The starting design was an antibody Fv, made of heavy-chain (HC) and light-chain (LC) variable domains, modelled against a DUF2577 domain-containing protein from Clostridium.

Target sequence: MSKITELVSEFKKRDNPNMVGNILGTTLSITPLKIGILLNEVILDSSNCFLCSNLIENYKRNAVMEIKDYSVECSATDGRGDTISNIHISTKTNYDTVITFKDILKIGDIVLLIPDYTGQTFFVLDKVVI

Starting design: VH: EVQLVQSGAEVKKPGSSVKVSCKASGGTYDNYDLSWVRQAPGQGLEWMGGYVSLYGKINYAQKFQGRVTITADESTSTAYMELSSLRSEDTAVYYCARIDLEIPPGFGPPTIKKDYWGQGTLVTVSS VL: DIQMTQSPSSLSASVGDRVTITCRASQSIVYYLNWYQQKPGKAPKLLIYDASKLLSGVPSRFSGSGSGTDFTLTISSLQPEDFATYYCQQAFILPRTFGQGTKLEIK

Residues are numbered sequentially along each chain, and those without an HC or LC label belong to the target. All structures were computed, and every statement about binding rests on prediction rather than measurement.

The Fv sat around a target loop spanning Leu38 to Asn40 and the strand that follows, Glu41 to Ile43. In CDR-H3, HC Ile103, HC Pro110 and HC Ile112 covered Leu38 and Leu39, while HC Phe107 reached Asn22 and Leu112. In CDR-H2, HC Val52 and HC Tyr55 met at Val42. LC Tyr32 hydrogen-bonded to Thr26, the LC Ala91 backbone hydrogen-bonded to Asn40, and LC Phe92 and LC Leu94 lay against Leu28, Ile107 and Ile43. Glu41 formed a salt bridge with LC Arg96 and also adjoined HC Asp33. Each mutant was built on the best design so far, termed the working design, and compared with it.

HC D115E lengthened a CDR-H3 aspartate that had no stable contact with the target. For this mutant, binding was expected to be on par with the working design's. The glutamate also stayed clear of the target. The pose moved, with HC Leu54 gaining contact with Val20 and CDR-H3 losing contact with Leu38, but the changes apparently balanced.

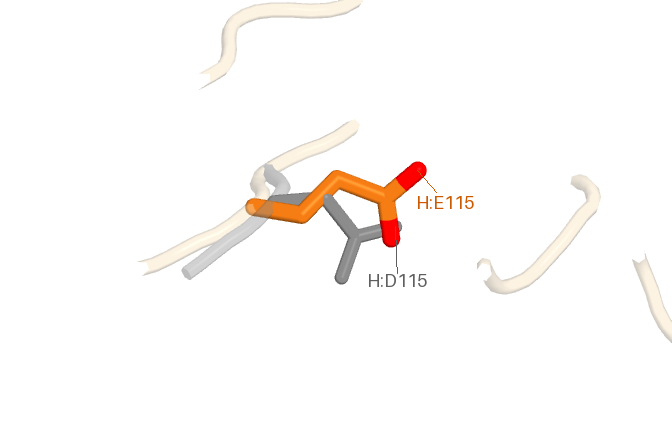
HC D115E, with the old binder overlaid on the new pose and no target residue near enough to draw; close-ups show old side chains in gray, new ones in orange and target residues in blue. Throughout, dashed lines are the polar contacts of just the one model drawn; only those that persist from model to model count as bonds in the text.

LC A91F enlarged a CDR-L3 residue that bonded to Asn40 through its backbone. Bearing this substitution, the Fv was predicted to bind with essentially unchanged strength. The phenylalanine kept the bond and lay against Leu39, but the pose shifted and HC Ile103 and HC Pro110 left Leu38. New packing may simply have been traded for old.

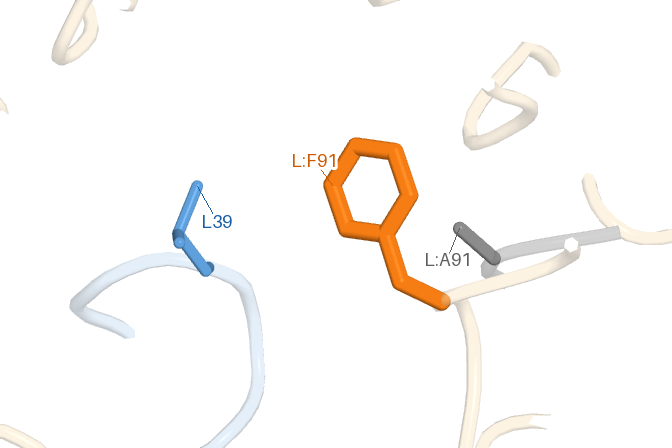
LC A91F, shown with target Leu39.

LC V30L extended a CDR-L1 valine that only grazed Gly108. With the working design as the baseline, it raised predicted affinity and was carried forward. The leucine packed against Ile107, and in the adjusted pose LC Arg96 added a hydrogen bond to the Leu39 backbone. The longer side chain probably reached hydrophobic surface that valine could not.

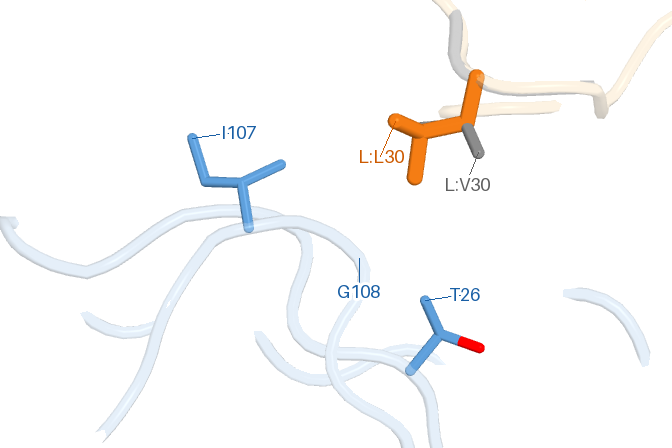
LC V30L, with the old binder overlaid on the new pose, beside target Thr26, Ile107 and Gly108.

HC G56R placed a long, positive side chain at a CDR-H2 glycine with no consistent target contact. The substitution spared predicted affinity without improving it. Although the pose moved, the arginine found no lasting partner, which likely left its charge with little to contribute.

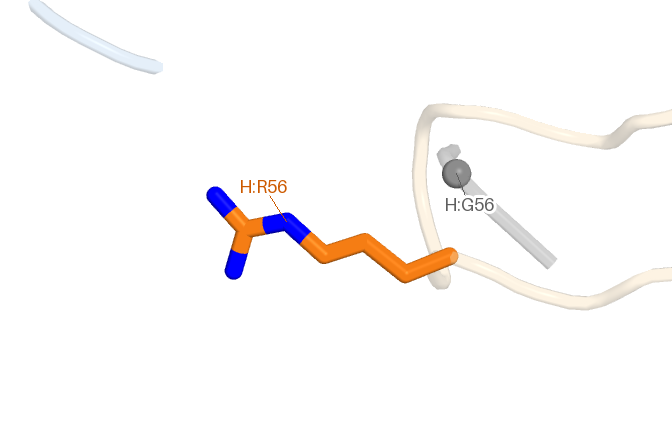
HC G56R, with the old binder overlaid on the new pose and no target residue within drawing range.

HC K113D reversed the charge of a CDR-H3 lysine that did not engage the target. In the models, the mutant behaved as a binder equivalent to the working design. The aspartate likewise made no regular contact, and a shift in pose cost a backbone hydrogen bond from LC Phe92 to Asn40. Charge at this position seemed to matter little.

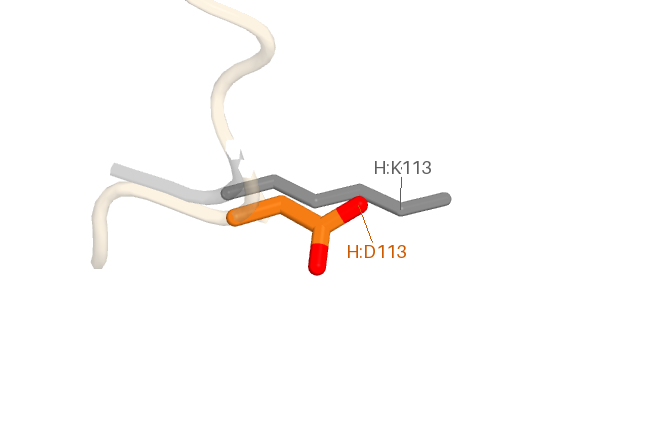
HC K113D, with no target residue near enough to draw.

HC D33G removed the CDR-H1 carboxylate that lay against Glu41. Predicted binding was enhanced, and the mutant became the working design. The glycine made no sustained contact itself. As the pose changed, HC Ile99 settled against Glu41 and the HC Gly56 backbone bonded to Gln120, while HC Tyr55 lost a contact with Phe122. Relief of repulsion between neighbouring negative charges was the likeliest cause, although the freed space may also have helped.

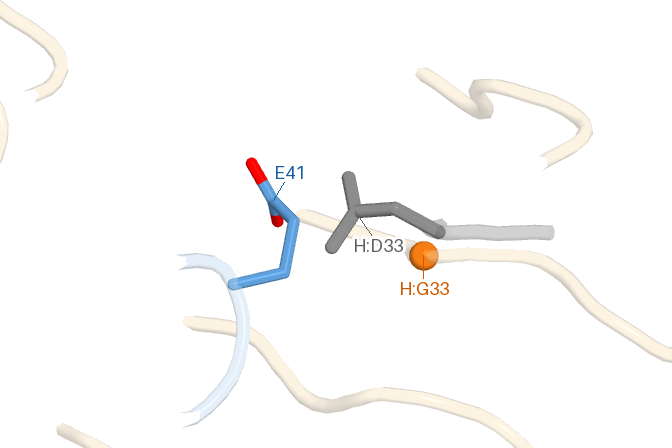
HC D33G, shown with target Glu41.

HC D115E was then tested in this new background, where the aspartate still lacked a target partner. Its binding was expected to match the working design's. The glutamate again made no stable contact, consistent with a position outside the interface.

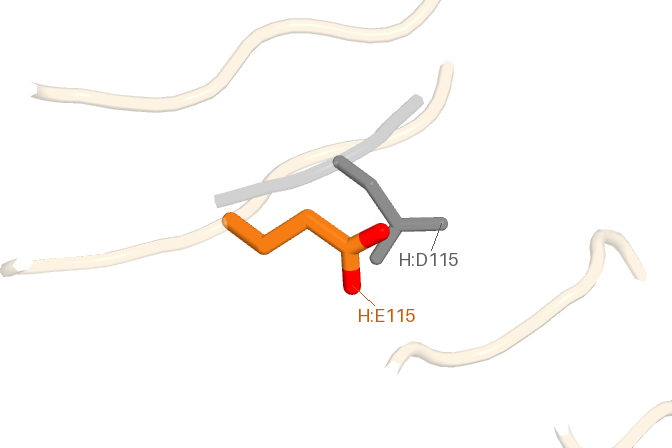
HC D115E, with no target residue close enough to be shown.

HC G56R was also revisited, now at a glycine whose backbone bonded to Gln120. With this substitution, the Fv bound about as strongly as before in the prediction. The arginine preserved the bond and rested its side chain on Gln120, an added contact that evidently brought little benefit.

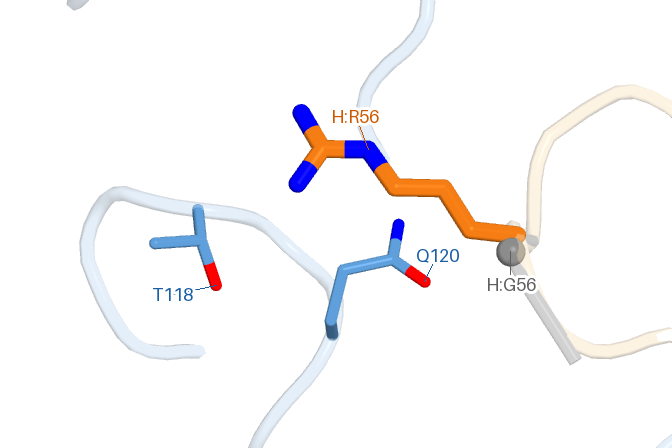
HC G56R, beside target Thr118 and Gln120.

HC F107H put a smaller, more polar ring in place of a CDR-H3 phenylalanine that then lay against Asn22. Relative to the working design, it kept computed affinity at baseline. The histidine hydrogen-bonded to the Asn22 backbone instead, and HC Tyr55 lost a contact with Leu44. The polar interaction may have compensated for the lost packing.

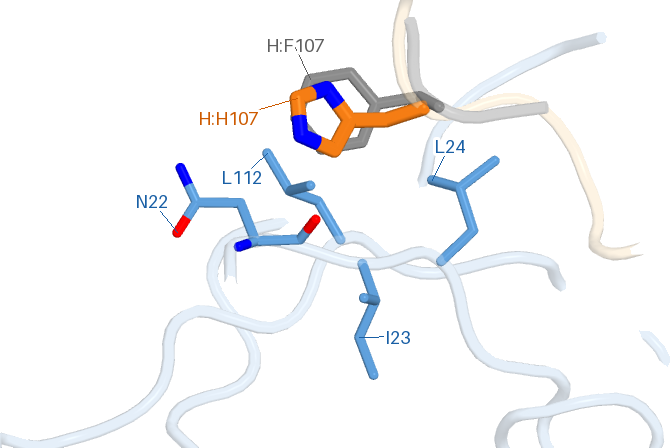
HC F107H, among target Asn22, Ile23, Leu24 and Leu112.

LC Y32T replaced the CDR-L1 tyrosine that hydrogen-bonded to Thr26 and packed against Thr26 and Asn40. The substitution compromised predicted affinity. Threonine only brushed Asn40 and no longer engaged Thr26. Although it retained a hydroxyl, it was probably too short to deliver that group or to replace the ring's surface.

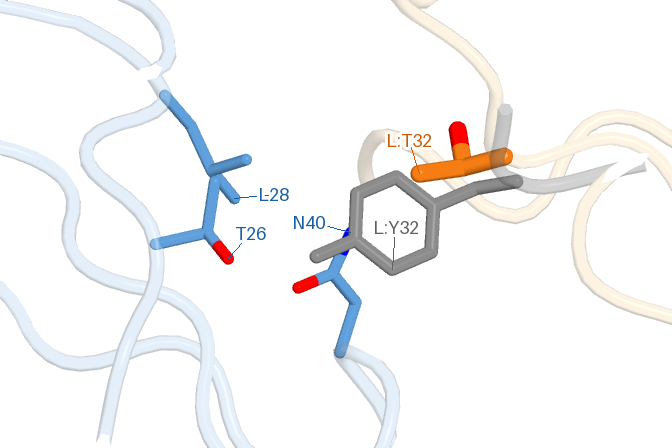
LC Y32T, shown with target Thr26, Leu28 and Asn40.

LC Y32P exchanged the same tyrosine, which spanned Thr26 and Asn40, for proline. This mutant was modelled as a weaker binder than the working design. Proline made only glancing contact with Asn40, and LC Arg96 lost its bond to the Leu39 backbone. A new salt bridge between HC Lys57 and Asp45 did not make up the deficit. Since threonine had also lowered predicted affinity, loss of the tyrosine side chain was a simpler explanation than proline's rigidity.

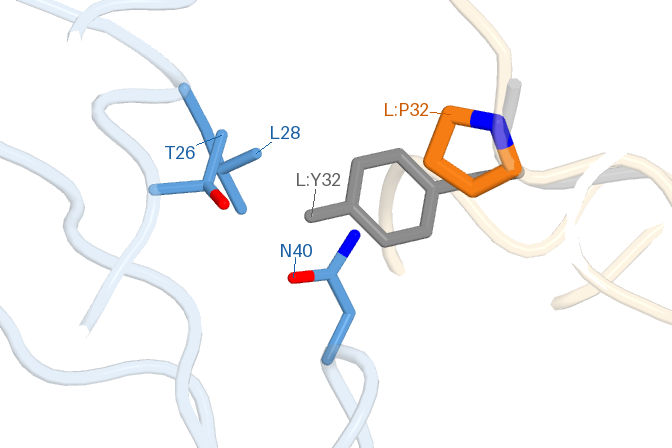
LC Y32P, shown with target Thr26, Leu28 and Asn40.

LC A91G stripped the methyl group from the alanine whose backbone bonded to Asn40. Predicted binding was essentially unaffected. Glycine kept the bond, and HC Ile103 picked up a contact with Ile23. Together with the phenylalanine mutant, this suggested that the position contributed mainly through its backbone.

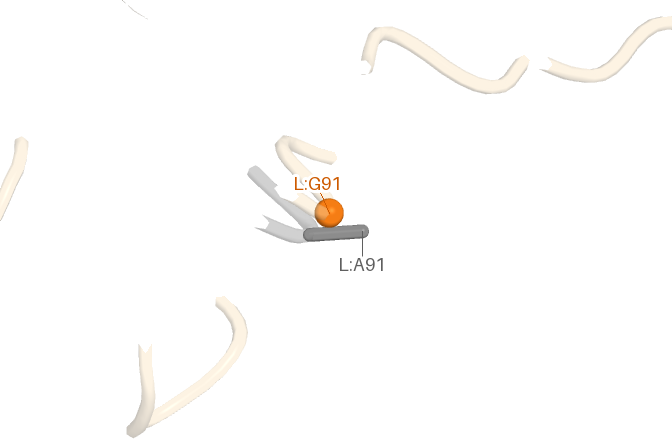
LC A91G, with no target residue near enough to draw.

HC T111S trimmed a CDR-H3 threonine that skimmed Leu39. For this mutant, the expectation was binding comparable to the working design's. Serine touched Leu39 just as lightly, while HC Tyr55 lost contact with Leu44. The deleted methyl group had presumably added little.

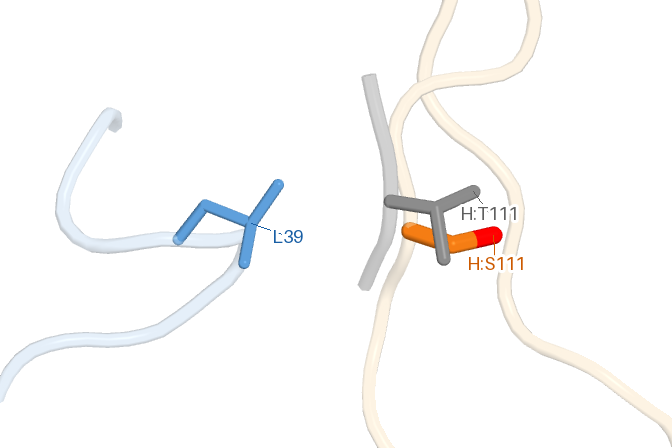
HC T111S, beside target Leu39.

LC L30V restored the original valine in place of a leucine that, in the current pose, lightly touched Thr26, Ile107 and Gly108. Carrying this reversion, the Fv was predicted to bind less strongly. Valine grazed only Gly108, and the hydrogen bonds from HC Tyr55 to Asn48 and from HC Gly56 to Gln120 disappeared. HC Tyr55 gained packing on Leu38 and Phe122, and LC Ile93 on Leu28, without offsetting the loss. Leucine was thus favored in both backgrounds, plausibly for its reach.

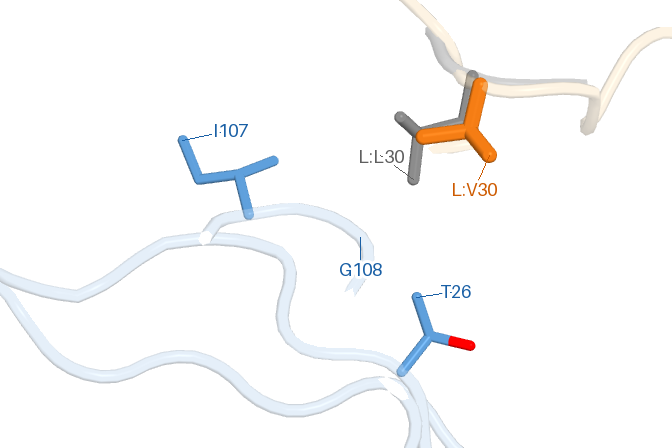
LC L30V, shown with target Thr26, Ile107 and Gly108.

HC I99E introduced a carboxylate at the CDR-H3 isoleucine that rested on Glu41. Against the working design, it lowered predicted affinity. The pose shifted and HC Leu54 gained contact with Asn18, but the new glutamate sat near Glu41 without packing on it. This probably recreated the kind of repulsion that HC D33G had removed.

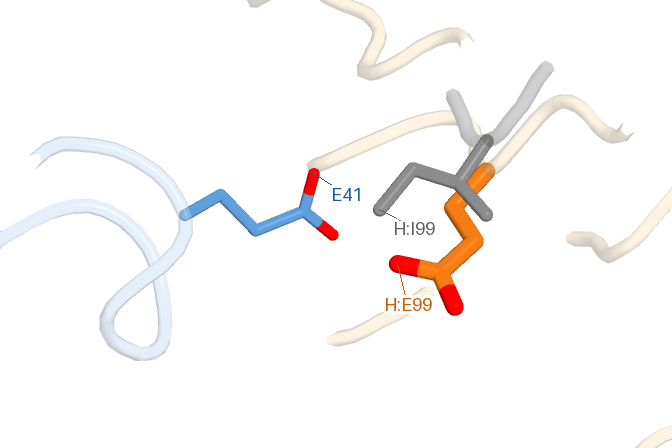
HC I99E, beside target Glu41.

LC I93L moved the branch point of a CDR-L3 side chain that had only slight contact with Ile43. The substitution boosted predicted affinity and was retained. The leucine packed against Leu28, while HC Tyr55 gained Ile37, Leu38 and Phe122 at the expense of Leu44, Gln120 and its bond to Asn48. Leucine's shape may have fitted Leu28 better. However, similar contacts had appeared with LC L30V, so contacts alone did not explain the gain.

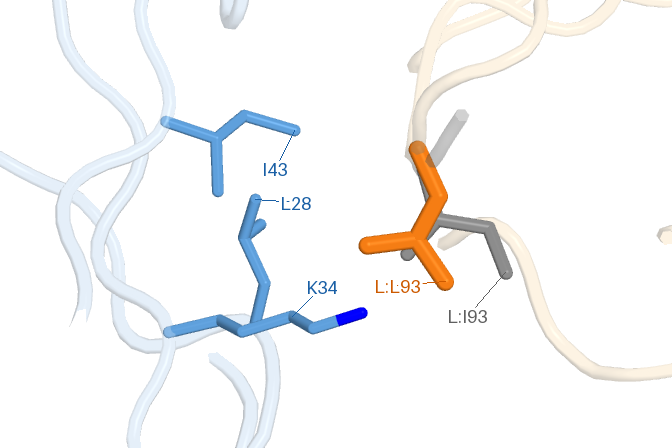
LC I93L, among target Leu28, Lys34 and Ile43.

The best design overall was HC D33G + LC V30L + LC I93L. It was predicted to bind far better than the starting design, although confidence in its modelled interface was moderate.

Final design: VH: EVQLVQSGAEVKKPGSSVKVSCKASGGTYDNYGLSWVRQAPGQGLEWMGGYVSLYGKINYAQKFQGRVTITADESTSTAYMELSSLRSEDTAVYYCARIDLEIPPGFGPPTIKKDYWGQGTLVTVSS VL: DIQMTQSPSSLSASVGDRVTITCRASQSILYYLNWYQQKPGKAPKLLIYDASKLLSGVPSRFSGSGSGTDFTLTISSLQPEDFATYYCQQAFLLPRTFGQGTKLEIK

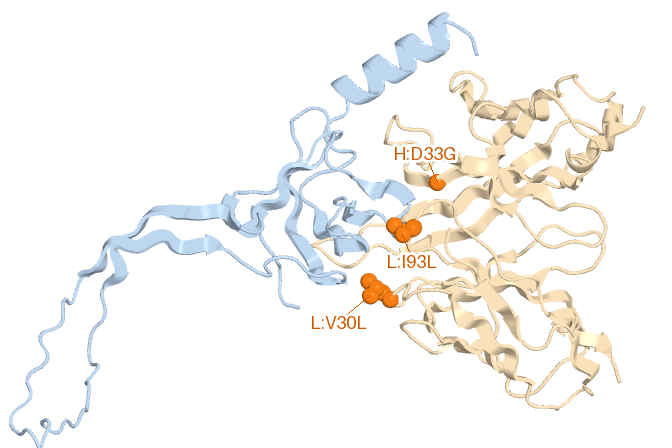
The whole final complex, with the target in pale blue, the binder in pale orange and side chains that differ from the start as orange spheres.

For this target, the predictions favored a largely hydrophobic binding surface around the Leu38 to Ile43 segment, with a few well-placed polar groups. They favored tyrosine at LC 32, long enough to bond to Thr26 while covering Asn40, and leucine at LC 30 and LC 93, facing Ile107 and Leu28. Near Glu41, they preferred glycine at HC 33 and isoleucine at HC 99 to acidic residues, leaving LC Arg96 as its charged partner. That arginine, HC Tyr55, LC Phe92, LC Leu94 and the CDR-H3 residues HC Ile103, HC Pro110 and HC Ile112 carried much of the remaining interface, though none was tested by substitution.

LC 91 tolerated small and large side chains with its backbone bond to Asn40 intact, HC 107 accepted either phenylalanine or histidine, and the substitutions at HC 56, 111, 113 and 115 made little difference. The predictions argued chiefly against placing negative charge beside Glu41 and against shortening the CDR-L1 side chains that reach Thr26 and Ile107.